Scientist: The target is the RapZ C-terminal domain-containing protein from Actinomycetes: MTTATVEITSFGYLHGEEPEARLKVDLRHHFRDPHVRPELRYLTAHDRAVRDAVMATGGIRDLVAAAAAVVEAFLAGPRQDEPVTLAVGCAGGRHRAASVAIFVFWIVSGDVEAAKEAGVEELAARFAERDLDVRLVHRDLDKDVVDR

The starting minibinder is: SKERMEEIRREMRRKGQELKERIERLKKKVGDNPEFDRIRARVLRLVERAKEGDIIEIEFKSKYNRIKKAIAEFMEERRRRGQ

Co-folded model of the target and the binder:
Amino acid sequence: MTTATVEITSFGYLHGEEPEARLKVDLRHHFRDPHVRPELRYLTAHDRAVRDAVMATGGIRDLVAAAAAVVEAFLAGPRQDEPVTLAVGCAGGRHRAASVAIFVFWIVSGDVEAAKEAGVEELAARFAERDLDVRLVHRDLDKDVVDR
Amino acid sequence: SKERMEEIRREMRRKGQELKERIERLKKKVGDNPEFDRIRARVLRLVERAKEGDIIEIEFKSKYNRIKKAIAEFMEERRRRGQ
Repeated sequence: MTTATVEITSFGYLHGEEPEARLKVDLRHHFRDPHVRPELRYLTAHDRAVRDAVMATGGIRDLVAAAAAVVEAFLAGPRQDEPVTLAVGCAGGRHRAASVAIFVFWIVSGDVEAAKEAGVEELAARFAERDLDVRLVHRDLDKDVVDR
Repeated sequence: SKERMEEIRREMRRKGQELKERIERLKKKVGDNPEFDRIRARVLRLVERAKEGDIIEIEFKSKYNRIKKAIAEFMEERRRRGQ
């Protein structure tokens, strides 16, 4: 199987070491949202309710746009013999990191229709003609909530 | 649940295999065409990822839908040009 052009990995710092990647976003401190509803605790970024709550967090939209822009910049570099790799982390890896990774995935993949969910279709449109092979890995998204 | 996740993976494999069968039939009609061959390569990569369980549903849906659109657009343009 050929290597992807861009690889995006979400993870939780509570579940292991930070994965290897050229670009890393650590959401633990500045994007801790004290308004996260308890009913979302047992859901994950598979659920739109979680993705909507994450995008509603102040600054997340700008962060997503910035992450996509840095990936785009790396794709413009003179050496393209390995994928551009991005790792996005939060404490558990089920909500913030996974949702942000999905948003960046939609943008960099040029998936305009999917990006409409998050209101970032204009950003995705910038990538629509690039035909990039973008992979998305959720390292910790499907791990169970043990204490709840 | 674990059962739901396995059902999702099985459905992805089924959809991938159907798409592969379709693209191979179309290859016979289209012949040598670099643009079509690029679309075909995308199908084959997606099918392989689904067989290996190396793809999550959100990525699969995104690629599957965009491939289907690319096939439809290619075949419509081919029809308009009489090829």

Nothing here has been measured, so every structure and every effect on binding is a prediction.

What does K63F do to the binder in the first round?

Colleague: It is predicted to be damaging. K63, on the binder's third helix, forms a salt bridge with target D133 and a hydrogen bond to the backbone of V134, both on a strand. Phenylalanine can do neither and rests against target F105 instead. Binder E59 picks up contact with target L136, but the added packing apparently cannot replace the polar links. We keep the starting design.

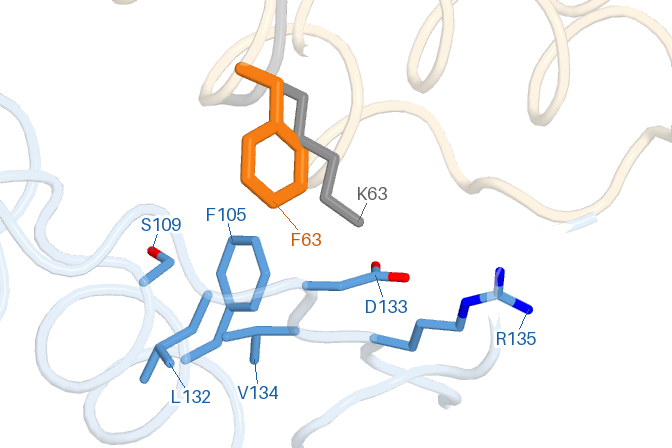
Binder mutation K63F, with the old side chain in gray, the new one in orange, and target residues including F105, D133 and V134 in blue. Throughout, dashed lines are the polar contacts of just the one model drawn; only those that persist from model to model count as bonds in the text.

Scientist: And K63R, at the same position?

Colleague: That scores far below the starting design. Arginine keeps both the salt bridge to target D133 and the hydrogen bond to V134. Elsewhere, binder E59 gains contact with target L136, while binder I58 loses touch with target F105. The bulkier tip may shift the helix, but these contacts don't really explain so large a drop. Keeping the charge does not make a mutation harmless.

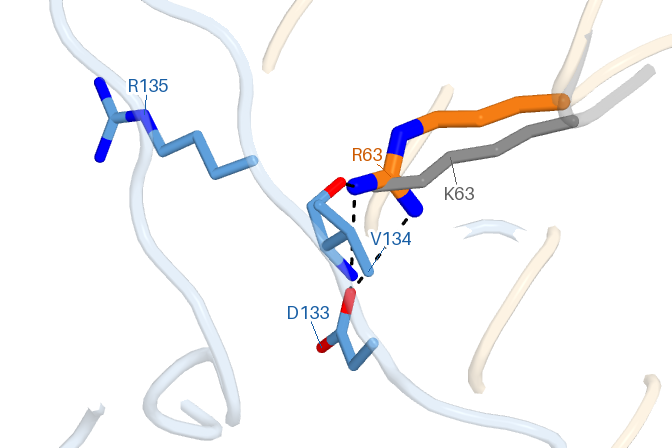
Binder mutation K63R beside target D133, V134 and R135.

Scientist: What happens with E59L and R66E together?

Colleague: The pair is expected to reduce affinity sharply, and the complex no longer has a reliable modelled arrangement. Both positions are on the third helix. E59 normally lies against target F105 and R135 and hydrogen bonds to the backbone of L136, while R66 rests on target D111 and forms a salt bridge with it. Leucine cannot make that hydrogen bond, and glutamate at 66 would face another acid. Either could hurt, and this round cannot separate them.

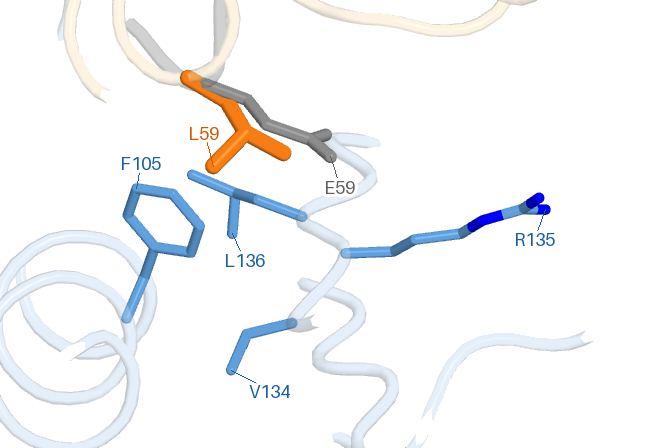
Binder mutation E59L, laid onto the earlier design's pose, near target F105, R135 and L136.

Scientist: How about E59R by itself?

Colleague: It makes a much poorer predicted binder, again with no dependable placement on the target. That leaves no new contacts to read. My inference is that arginine, a hydrogen bond donor, cannot stand in for the carboxylate at the backbone of target L136, and it would also bring positive charge close to target R135. E59 stays.

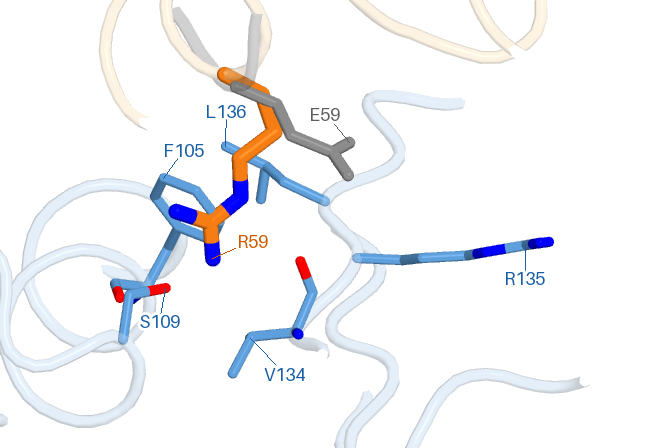
Binder mutation E59R, laid onto the earlier design's pose, with target F105, R135 and L136.

Scientist: What about R49M, on the second helix?

Colleague: The mutation is predicted to be tolerated, with no real gain. Binder R49 leans on target R135 even though both are positive, and methionine keeps that contact without the charge. Target R135 then gains a salt bridge with binder E59 and a backbone hydrogen bond involving binder D54, but it also ends up near the positive binder K63. Those changes may cancel out. The starting design remains the current lead.

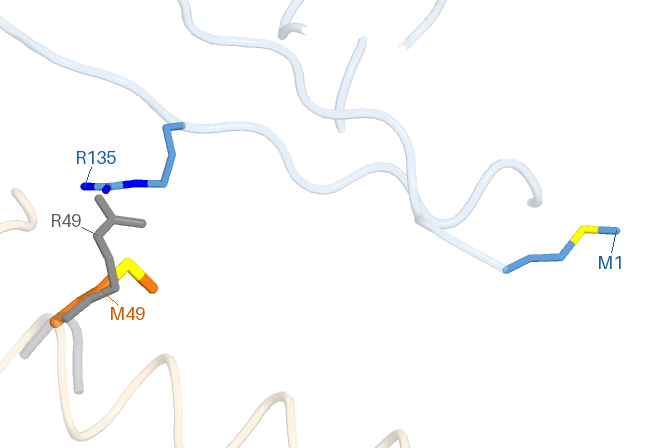
Binder mutation R49M with target M1 and R135.

Scientist: Staying on that helix, how does R42Y fare?

Colleague: It is computed to be unfavorable. Binder R42 only grazes D131, in a target loop, and tyrosine finds no lasting contact at all. Binder R66 also stops packing against target D111. Even a loosely placed positive charge may be useful near that aspartate, so we keep arginine.

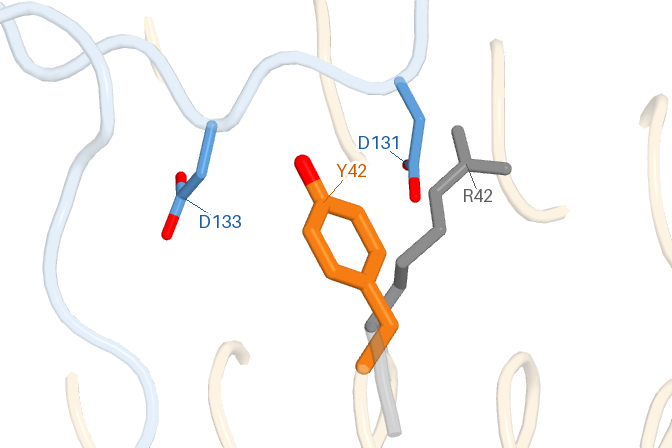
Binder mutation R42Y near target D131 and D133.

Scientist: And if R42Y is combined with K63R?

Colleague: The combination scores far below the current lead, and it is unclear where the binder would sit. I can't tell whether the faint contact with target D131 or the links to D133 and V134 survive. Each mutation is unfavorable alone in the predictions, and there is no sign that one rescues the other.

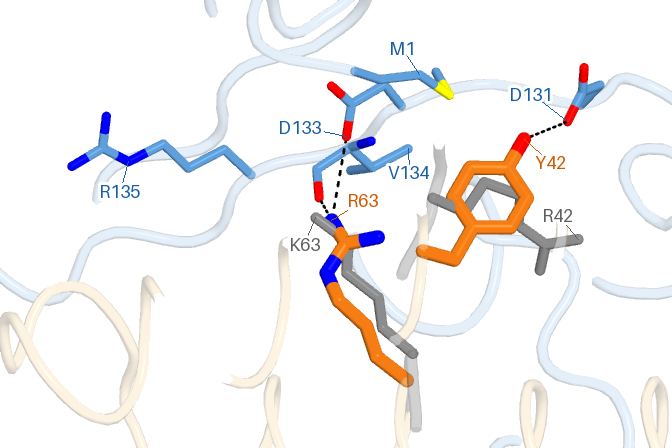
Binder mutations K63R and R42Y with target D131, D133, V134 and R135.

Scientist: What does R42K do?

Colleague: It is predicted to be advantageous. Where arginine only brushes target D131, lysine forms a salt bridge with it, and binder I58 adds packing against target L136. The charge is the same, so the likely difference is geometry: lysine's compact, flexible tip may meet the carboxylate more easily. R42K is carried forward into the current lead.

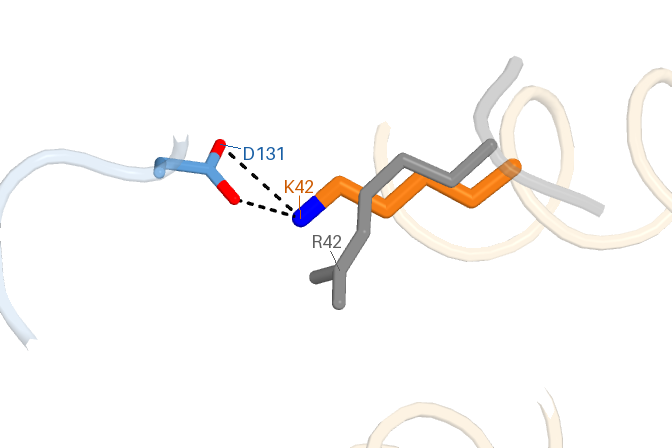
Binder mutation R42K beside target D131.

Scientist: What is the effect of K68L on that design?

Colleague: Predicted binding is essentially unchanged. Position 68 is on the binder's third helix, but neither lysine nor leucine keeps any contact with the target there. Trading charge for a hydrophobic side chain seems to matter little without a partner, and the mutation is not kept.

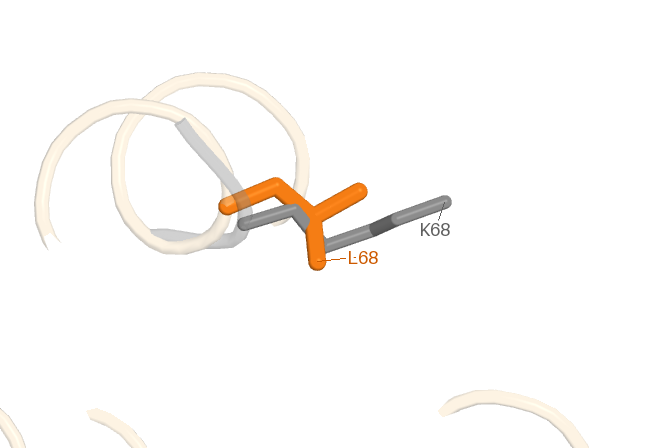
Binder mutation K68L, with no target residue close enough to be drawn.

Scientist: And K42I?

Colleague: That is expected to reduce affinity. Isoleucine gives up the salt bridge to target D131 and makes no persistent contact of its own. Binder R38 pairs with D131 instead, and binder R45 settles against target T2, but these do not appear to compensate. Together with the tyrosine result, this suggests that position 42 needs a positive charge, preferably lysine's. K42 stays.

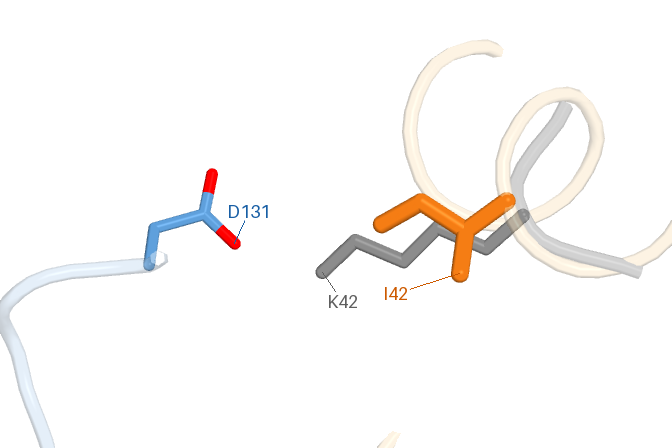
Binder mutation K42I near target D131.

Scientist: How does R49F compare with the current lead?

Colleague: The two score about level. Phenylalanine lies against target R135, as arginine does, without the repulsion. Binder E59 gains a salt bridge to R135 and packing on target L136, and binder D54 gains a backbone hydrogen bond with R135. In exchange, binder I58 loses target F105, and binder K63 loses its salt bridge to target D133. Position 49 seems to accept quite different large side chains that can cover R135. We keep R49.

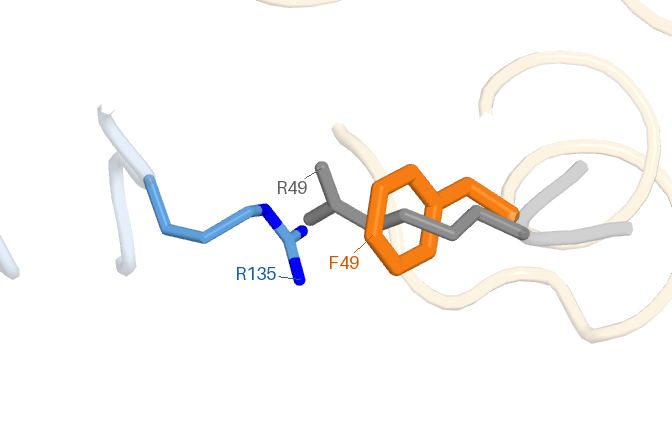
Binder mutation R49F beside target R135.

Scientist: What about R45L with I58G?

Colleague: Together they are predicted to be severely damaging, leaving no trustworthy model of the complex. R45, on the second helix, forms a salt bridge with target D133, though it also sits near the positive R135. I58, on the third, fits against target I102, F105 and L136. Leucine removes the charge, while glycine strips away the side chain covering that hydrophobic patch and tends to weaken a helix. Both are plausible costs, and neither is isolated here.

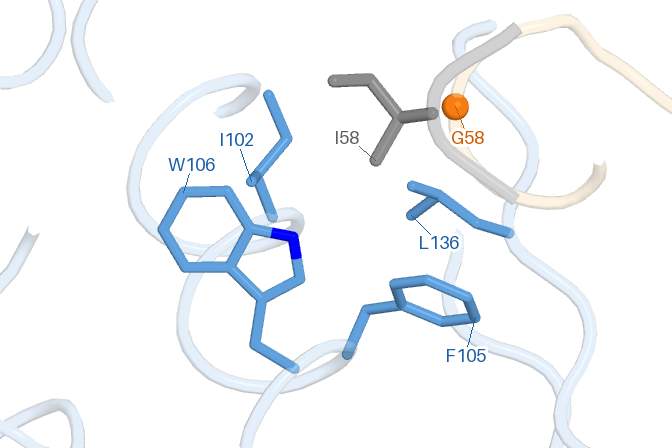
Binder mutation I58G with target I102, F105, W106 and L136.

Scientist: And R40Y with R45Q?

Colleague: This pair is computed to be favorable. Position 40, also on the second helix, has no lasting target contact as either arginine or tyrosine. At 45, glutamine gives up the salt bridge to target D133, avoids the repulsion from R135, and hydrogen bonds to target T2. Meanwhile, binder D54 loses its salt bridge to R135, and binder K63 comes near that arginine.

A neutral polar group may suit a spot between opposite target charges, but tyrosine could also act through the binder's own fold, so neither mutation gets sole credit. Both join R42K in the current lead.

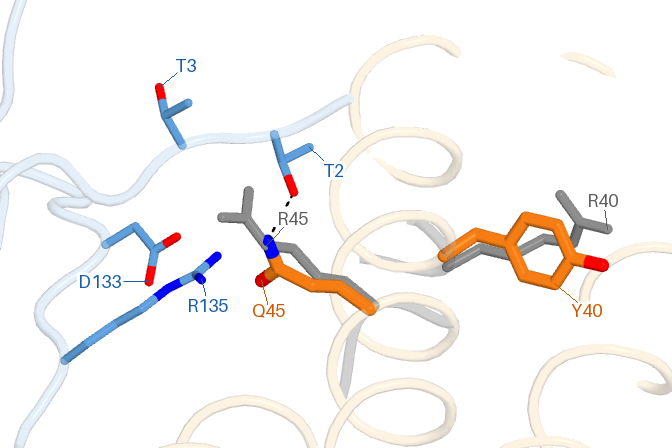
Binder mutations R45Q and R40Y with target T2, T3, D133 and R135.

Scientist: What happens with I56D, in the loop before the third helix?

Colleague: It is expected to enhance affinity. Isoleucine packs against L136 and H138 on the target's strand, whereas aspartate hydrogen bonds to H46 in a target loop. Its binder neighbors join in: E57 hydrogen bonds to H46 and lies against it, and I58 touches it too. Binder R66 loses its salt bridge to target D111, but the new cluster around the histidine seems to outweigh the losses. An aspartate just before a helix can also stabilize the first turn, which may contribute. I56D is carried forward.

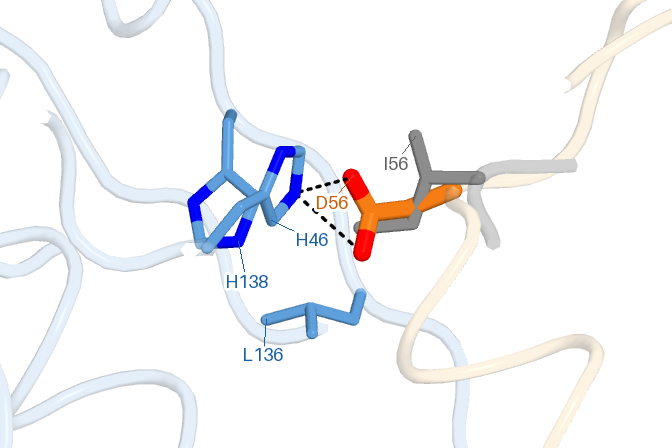
Binder mutation I56D with target H46, L136 and H138.

Scientist: How about V47A?

Colleague: It is predicted to be tolerated, leaving things much as they are. Neither valine nor alanine at this position on the binder's second helix stays in contact with the target, so the smaller side chain has little to change at the interface. The current lead keeps valine.

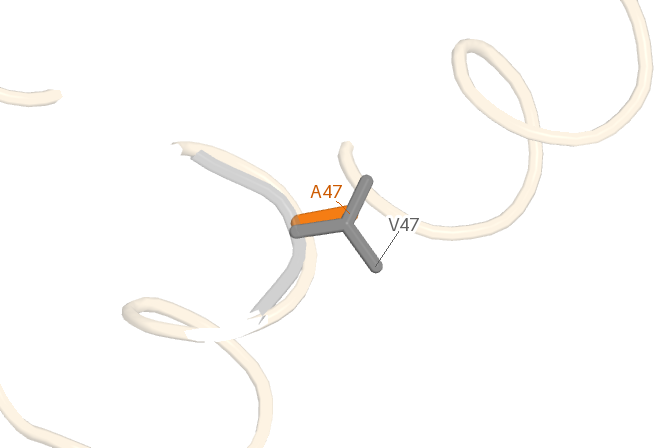
Binder mutation V47A, with no target residue near enough to be shown.

Scientist: And E59L alone, on the current lead?

Colleague: That gives a far poorer predicted binder, with no convincing docked position. In the current lead, E59 packs against target F105 and R135 and hydrogen bonds to the backbone of L136, despite lying near the acidic D133. Leucine could offer packing but no hydrogen bond. Since arginine is also strongly disfavored here, the carboxylate itself is probably what matters. E59L may also account for much of the earlier drop with R66E, although that was on the starting design. We keep glutamate.

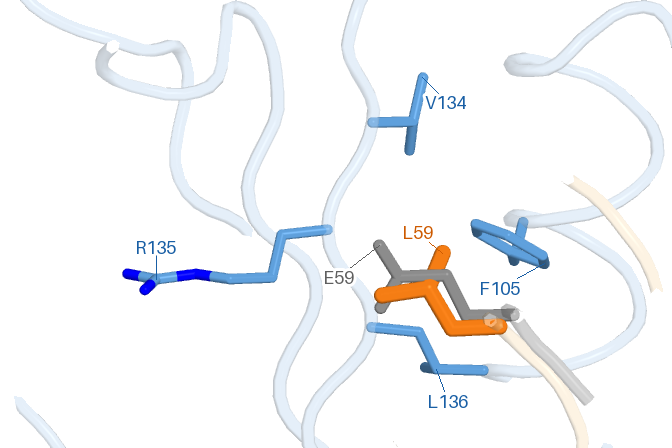
Binder mutation E59L with target F105, V134, R135 and L136.

Scientist: Which design comes out best overall?

Colleague: The one carrying R40Y, R42K, R45Q and I56D. It scores far above the starting design, and its interface is modelled with confidence. Its sequence is: SKERMEEIRREMRRKGQELKERIERLKKKVGDNPEFDRIYAKVLQLVERAKEGDIDEIEFKSKYNRIKKAIAEFMEERRRRGQ

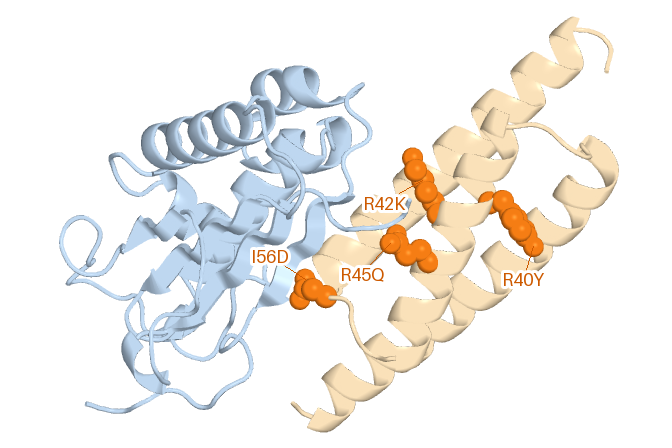
The whole final complex, with the target in pale blue, the binder in pale orange, and side chains that differ from the start as orange spheres.

Scientist: So what does this target want from a binder?

Colleague: The predictions favor a third helix that combines hydrophobic packing with polar links to the target's strand. Glutamate at 59 hydrogen bonds to the backbone of target L136, and lysine at 63 reaches target D133 and the backbone of V134. A hydrophobic side chain at 58 covers target I102, F105 and L136, though it is only changed as part of a pair. Binder S62 touches target F105 and D111, R66 touches S109 and D111, and M5 touches D142, but none is varied alone.

Around that core, the predictions favor lysine at 42 for target D131, and aspartate at 56, which works with binder E57 to engage target H46. Glutamine at 45 is favored in company with tyrosine at 40. Position 49 accepts arginine, methionine or phenylalanine against target R135, and the mutations at 47 and 68 make little difference.

They argue against leucine or arginine at 59, phenylalanine or arginine at 63, tyrosine or isoleucine at 42, and glycine at 58 combined with leucine at 45. Charge alone is a poor guide here, since lysine is favored over arginine at both 42 and 63.